Designing a minibinder against RNA exonuclease 4

The starting design is a helical minibinder of 94 residues, modelled against RNA exonuclease 4 from Agaricales. Its helices 2 and 4 lie along the target and supply most of the contacts. All structures and binding outcomes here are computed predictions, and none comes from an experiment.

Target sequence: MAPSIDSFLAISCTNVGVGPGGTTHLLARIAIVDYRGNTVLDKYVAPTATVTDYRTLTTGITAAHLSSPEAWSFAAIQNYCSNFFRGKILVGHSLWNDLAVLGLPHPAVDTRDVALYQPFRNALRSPHQAIGLQTLAWQLMSRRCQEGQIHPVENARAALDLYRSDAAAWEASIANECFS

Starting binder: MSYRISREEFEEEVSRLVEVAKNPGASAEELQDALTGLIEALYFSKSREAAKEALSVLEALVDVVKNEEFKQILRRAVFYLEGYYAEYLKRRRR

Folding the sequences together gives this model.
């Protein structure tokens, strides 16, 4: 049975670097779009640790964005997402990374991770490796994304469009599969 | 057509994660890359036993790794996997 379109959210998180060398991810911006790609949320997130690398060349994020009164606290983002994601199917690319920086759990049956979807990997002859969002979008949909700077609304929409391009087959495969 | 990773390939990812987590010269990025590899291998295993092993290994690493940044990254992975596989890890007998 196909889920209601009201059950779907696509998400993308953008991170800055904390810790030595700026290699640890800290959530700095999150976008959420609905099934039709309409923006539900696009917010900067105030850092909870000293930022050592804003990664501005790729993220477009600056200290001013994260210190702005328009930025939400991490606690507010986490609380909002915890409530809003409940009962929803989350669509995205490499969702474990997004959920990890949000600090939120989400059950496997309610995720659609385009990085993990086997038919896309098979189509691009990469059955054992995740394929980047830019490559998936270009090779499967002739759609350019992530040119220059990361834009999380664009990323969420790209992942959503990839899901929707094969949604019927995807949902059928889940309905017929049993985990042991 | 359901792809499944072999037990051997899954164990290689577990070994790589353990090696990186215990390497004092490793970066947080290397740890996150190793975790991504394990999480993907676990996804393609479609196995309750692999999920239990992955969680057990990660919890043991949290206990032994001294780098606090690494501990936090590992705890996030444990939290994610517990939530992600909650339905698959429920008891089957009453």
């Amino acid at each position: 049975m196909a889920p209601s379109i009201d059950s779907f959210l696509a998400i993308s998180c953008t991170n800055v670097g904390v810790g030595p060398g700026g290699t640890t991810h800290l959530l700095a911006r999150i976008a959420i779009v609905d099934y039709r790609g309409n923006t539900v949320l696009d917010k900067y997130v105030a850092p909870t640790a000293t930022v050592t690398d804003y990664r501005t060349l790729t993220t477009g994020i600056t200290a001013a964005h994260l210190s702005s009164p328009e930025a939400w606290s991490f606690a507010a983002i986490q609380n909002y997402c915890s409530n809003f994601f409940r009962g929803k199917i989350l669509v995205g690319h490499s969702l474990w990374n997004d959920l990890a920086v949000l600090g939120l759990p989400h059950p496997a049956v309610d995720t659609r991770d385009v990085a993990l979807y086997q038919p896309f990997r098979n189509a691009l002859r990469s059955p054992h490796q995740a394929i980047g969002l830019q490559t998936l979008a270009w090779q499967l949909m002739s759609r350019r994304c992530q040119e220059g700077q990361i834009h999380p609304v664009e990323n969420a929409r790209a992942a959503l469009d990839l899901y929707r391009s094969d949604a019927a087959a995807w949902e059928a495969s889940i309905a017929n599969e049993c985990f042991s | 057509m359901s792809y499944r990773i072999s037990r051997e390939e899954f164990e290689e990812e577990v070994s790589r994660l353990v090696e990186v987590a215990k390497n004092p010269g490793a970066s947080a990025e290397e740890l996150q890359d190793a975790l991504t590899g394990l999480i993907e291998a676990l996804y393609f295993s479609k196995s309750r036993e692999a999920a239990k092993e992955a969680l057990s290994v990660l919890e043991a690493l949290v206990d032994v790794v001294k780098n606090e940044e690494f501990k936090q990254i590992l705890r996030r992975a444990v939290f994610y996997l517990e939530g992600y596989y909650a339905e698959y890890l429920k008891r089957r007998r009453r």

Binder Leu35, Ile39, Ala77 and Tyr80 gather around target Trp96, while binder Glu40, Tyr43 and Phe44 meet target Leu116. The start of helix 2 sits by target Thr23 and Thr24, and binder Lys46, Tyr85 and Tyr88 reach target Phe179. Each variant makes one replacement in the binder and is compared with the baseline, the best design so far.

What happens when Arg76, in helix 4, is changed to Thr?

Result: Predicted affinity falls sharply. Arginine lies against target Ala100, whereas threonine touches target Trp96 instead. The binder shifts, and its Tyr3, Ala28 and Gln32 each lose a contact. The long side chain probably helps hold helix 4 in position.

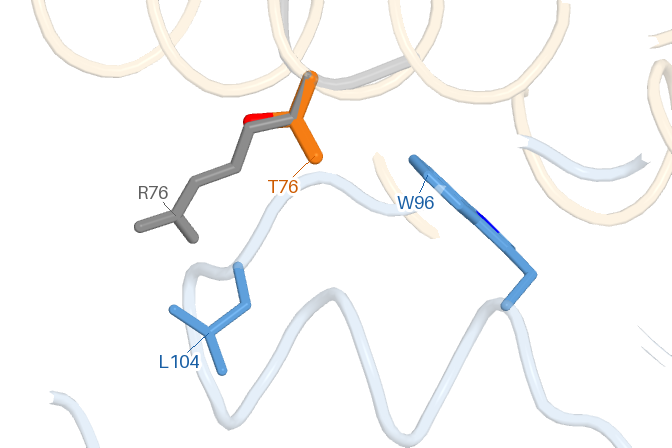
Arg76 to Thr near target Trp96 and Leu104, with the old binder overlaid on the new pose, the old side chain gray, the new one orange and target residues blue. The close-ups each come from a single predicted structure, whose polar contacts are dashed; the discussion ignores those that don't recur across predictions.

How does Ile39 to Val, in helix 2, fare?

Result: The variant ranks much worse. Valine is one carbon smaller but still rests on target Trp96, and the only contact lost is between binder Glu69 and target Thr24. So small a difference does not explain the drop.

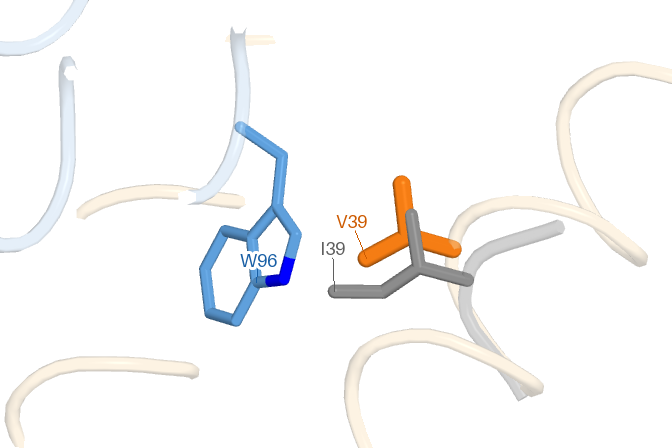
Ile39 to Val beside target Trp96.

What does Ala28 to Ser do at the start of helix 2?

Result: It is predicted to stabilize the complex. Alanine touches target Thr23 and Thr24. Serine keeps only the contact with Thr24 but adds a hydrogen bond to it, while binder Glu69 lets go of that residue. A small hydroxyl side chain seems well matched to this polar loop. Ser28 joins the baseline.

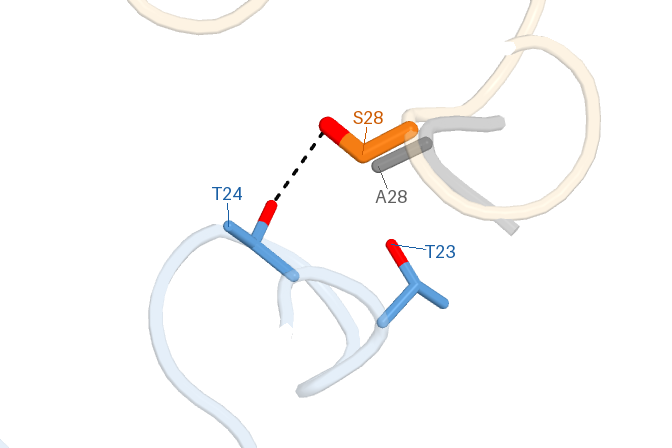
Ala28 to Ser with target Thr23 and Thr24.

What follows from Tyr80 to Phe, in helix 4?

Result: Predicted affinity is lower. Both rings lie against target Trp96 and Leu99, and binder Tyr84 even gains a hydrogen bond to target Thr111. The replacement removes only a hydroxyl, and the contacts do not show why that matters.

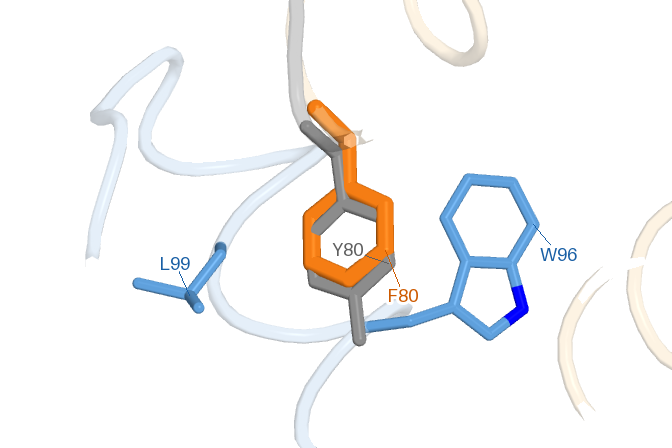
Tyr80 to Phe against target Trp96 and Leu99.

How does the design respond to Tyr84 to Glu, in helix 4?

Result: This replacement is predicted to destabilize the complex greatly. Glutamate keeps the packing and backbone hydrogen bond with target Ala108 but loses target Thr111. The binder moves, separating its Ser28 from target Thr24. A flexible, charged side chain is probably a poor substitute for the ring's broad surface.

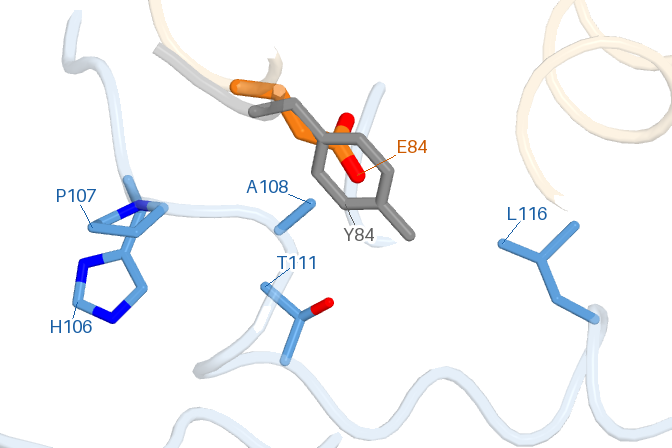
Tyr84 to Glu among target His106, Pro107, Ala108, Thr111 and Leu116.

What is the effect of Tyr88 to Leu, further along helix 4?

Result: Predicted affinity drops steeply. Tyrosine lies against target Phe179, while leucine only grazes target Glu177. The binder settles differently, losing the hydrogen bonds from its Tyr3 and Ser28. Leucine is hydrophobic, but apparently lacks the reach or flat face that Phe179 needs.

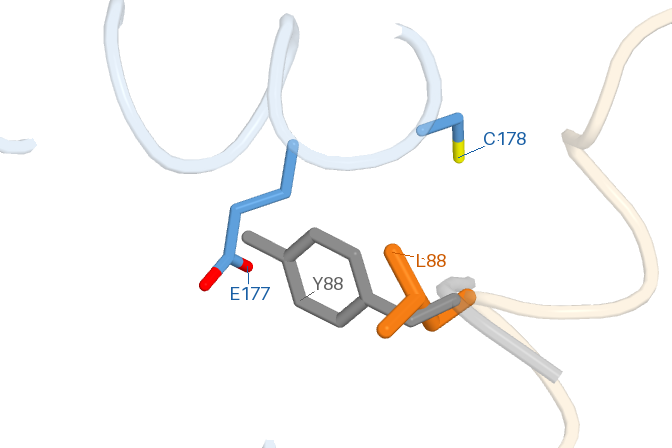
Tyr88 to Leu near target Glu177 and Cys178, with the old binder overlaid on the new pose.

What happens with Ser28 to Glu, in helix 2?

Result: The variant ranks far below the baseline. Serine's hydrogen bond and packing with target Thr24 disappear, and glutamate finds no lasting partner. The pose changes, and nearby binder Glu29 and Gln32 lose contacts too. Since alanine and serine both touch this loop, the position likely calls for a small residue.

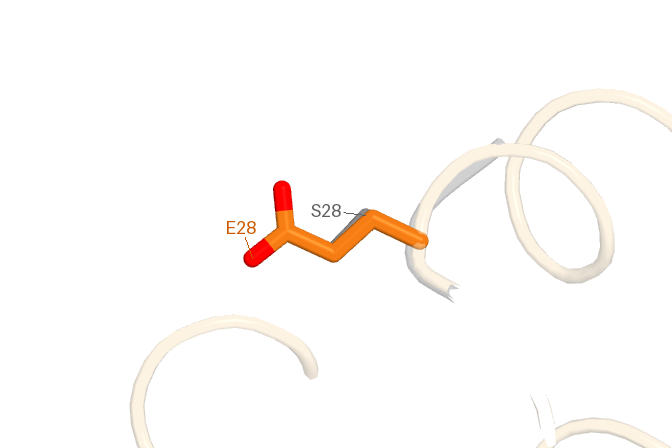
Ser28 to Glu, with the old binder overlaid on the new pose and no target residue near enough to show.

How does Phe79 to Ile, in helix 4, turn out?

Result: Predicted affinity rises. Phenylalanine covers target Gly103, Leu104 and Pro105, and isoleucine keeps the latter two. Binder Arg76 now touches Gly103 and forms hydrogen bonds to the backbone of target Ala100 and Val101. The smaller side chain may leave room for the arginine to settle there. Ile79 is carried forward alongside Ser28.

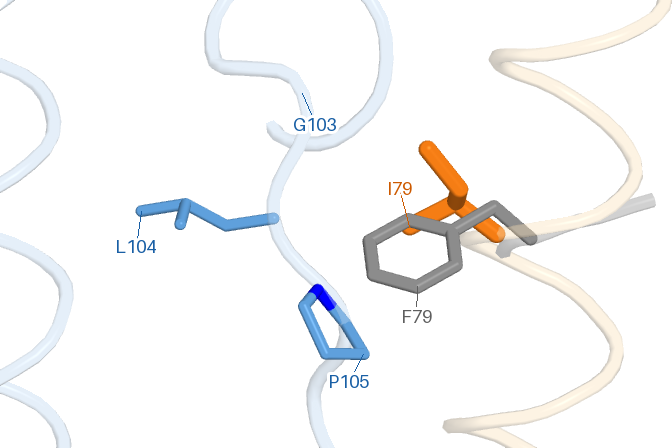
Phe79 to Ile with target Gly103, Leu104 and Pro105.

What does Gly83 to Tyr do in helix 4?

Result: Predicted affinity is far lower. Glycine only brushes the target loop from Pro105 to Ala108. Tyrosine presses on target Pro107, but the binder is displaced and its Ser28 loses target Thr24. The ring probably needs more room than this close approach allows.

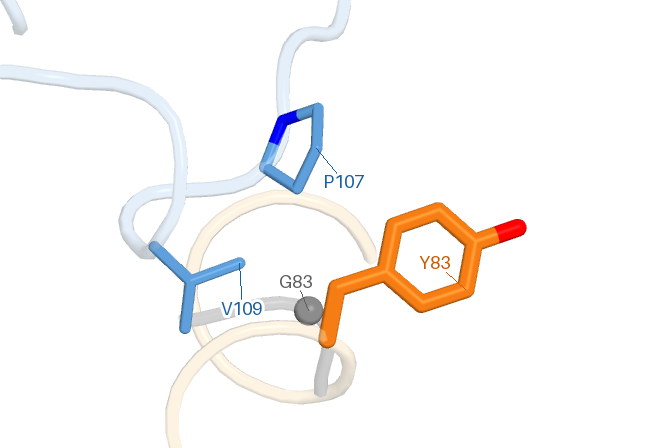
Gly83 to Tyr near target Pro107 and Val109, with the old binder overlaid on the new pose.

What comes of Glu40 to Phe, in helix 2?

Result: Predicted affinity is essentially unchanged. Glutamate's salt bridge to target Arg121 is lost, while phenylalanine keeps target Leu116 and adds His128, Gln129 and Ala130. Other contacts come and go. The wider packing may offset the missing charge pair. The baseline keeps Glu40.

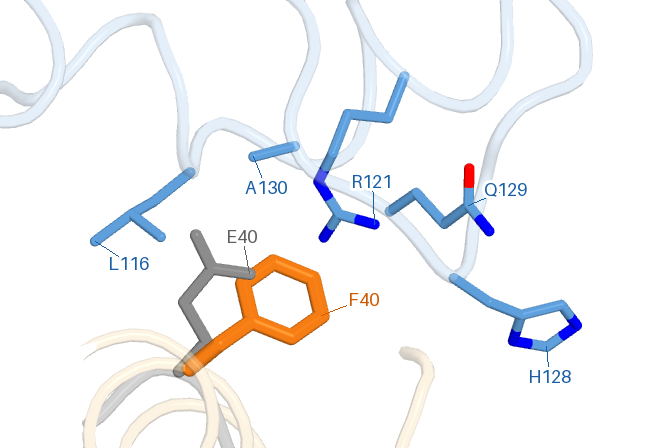
Glu40 to Phe among target Leu116, Arg121, His128, Gln129 and Ala130.

How does Ile39 to Val fare with Ser28 and Ile79 in place?

Result: This time the variant ranks about level with the baseline. Either side chain touches target Trp96, and nothing else changes. The earlier penalty may have depended on the surrounding design, so valine cannot be called unsuitable in itself. Ile39 stays.

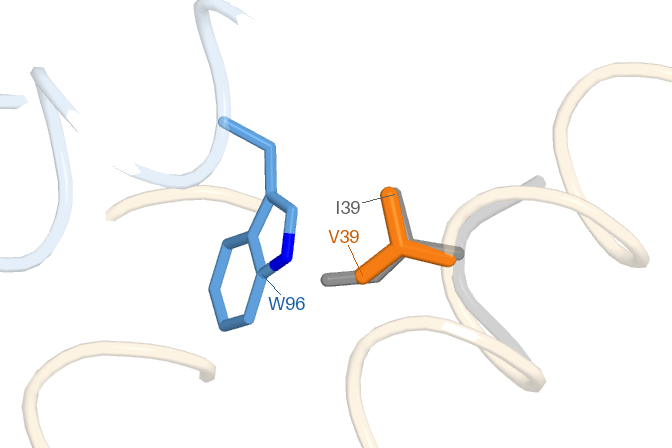
Ile39 to Val next to target Trp96.

What is the effect of Tyr80 to Gly, in helix 4?

Result: The complex is predicted to be strongly destabilized. Without the ring, the position loses target Leu99 and scarcely reaches target Trp96. Binder Leu35 and Thr36 also lose their hold on Trp96, although binder Tyr84 now touches it. The ring likely completes the cluster around the tryptophan, and glycine may also loosen the helix.

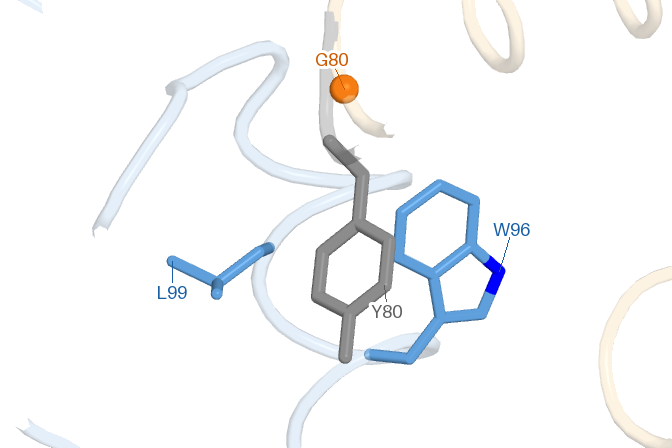
Tyr80 to Gly with target Trp96 and Leu99.

What follows from Tyr85 to Val, in helix 4?

Result: Predicted affinity falls a long way. Tyrosine rests on target Phe179, but valine makes no consistent contact. Binder Lys46 and Arg48 also lose Phe179, and a new contact from binder Arg91 evidently does not compensate. As at position 88, an aromatic ring seems to suit this partner better than a shorter aliphatic group.

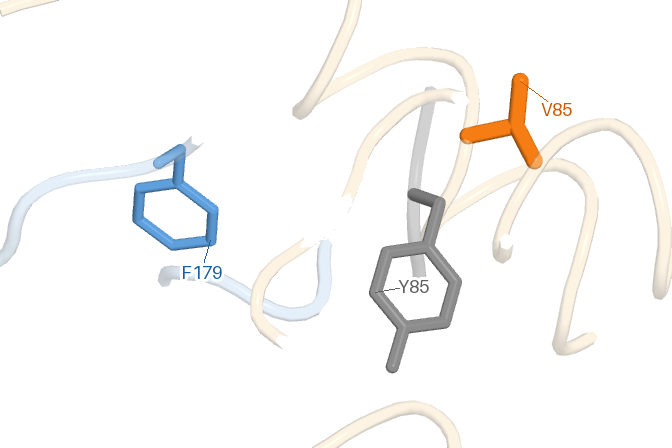
Tyr85 to Val near target Phe179.

How does the design respond to Gly83 to Gln, in helix 4?

Result: The variant ranks much worse. Glutamine reaches target Val109 instead of skimming the Pro105 to Ala108 loop. The binder shifts, losing packing at its Tyr3 and the hydrogen bond from its Ser28. Tyrosine moves the binder too, which suggests that bulk is the problem here.

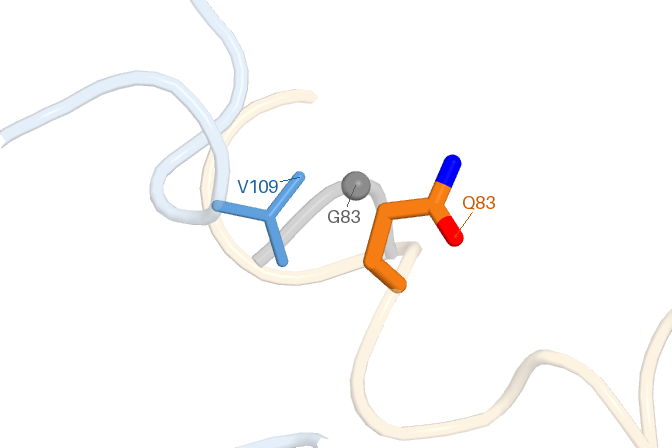
Gly83 to Gln beside target Val109, with the old binder overlaid on the new pose.

What does Ser27 to Asp do in the loop before helix 2?

Result: Predicted affinity holds about steady. Serine has no regular contact, and aspartate only just reaches target Thr23. Binder Gln32 gains a hydrogen bond to the backbone of target His25, without evident benefit. This position seems too peripheral to matter much, and Ser27 is kept.

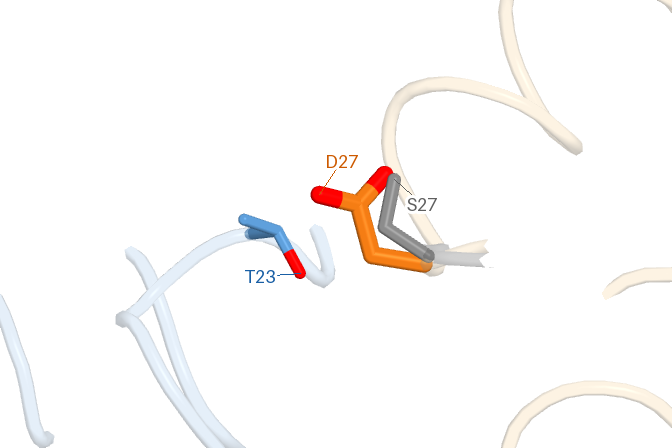
Ser27 to Asp near target Thr23.

What happens with Tyr43 to His, in helix 2?

Result: The ranking hardly moves. Both side chains lie against target Leu116, so the smaller, more polar ring appears to do the same job. Tyr43 remains.

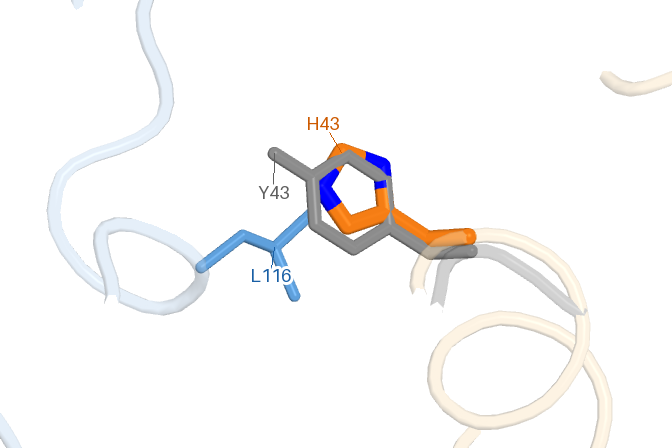
Tyr43 to His against target Leu116.

The best design overall carries Ala28 to Ser and Phe79 to Ile. It ranks far better than the start, and its interface is predicted with confidence.

Final binder: MSYRISREEFEEEVSRLVEVAKNPGASSEELQDALTGLIEALYFSKSREAAKEALSVLEALVDVVKNEEFKQILRRAVIYLEGYYAEYLKRRRR

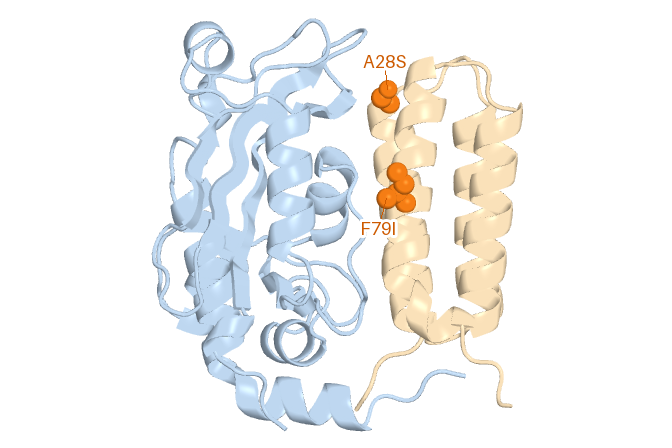
The final complex, with the target pale blue, the binder pale orange and the side chains that differ from the start as orange spheres.

Against this target, the predictions favor a hydrophobic cluster around target Trp96, with binder Tyr80 preferred over phenylalanine and greatly over glycine. They also favor binder Tyr84 against target Ala108 and Thr111, and binder Tyr85 and Tyr88 against target Phe179. Binder position 76 does best with arginine, which can reach the target backbone, beside a compact hydrophobic residue such as isoleucine at 79. Binder position 28 suits a small hydrogen bonder facing target Thr24.

There is some freedom at binder positions 27, 40 and 43, while valine at 39 gives mixed results. The predictions argue against bulk at binder position 83, glutamate at 28 or 84, a short side chain at 76, and smaller nonaromatic residues in place of these four helix 4 tyrosines.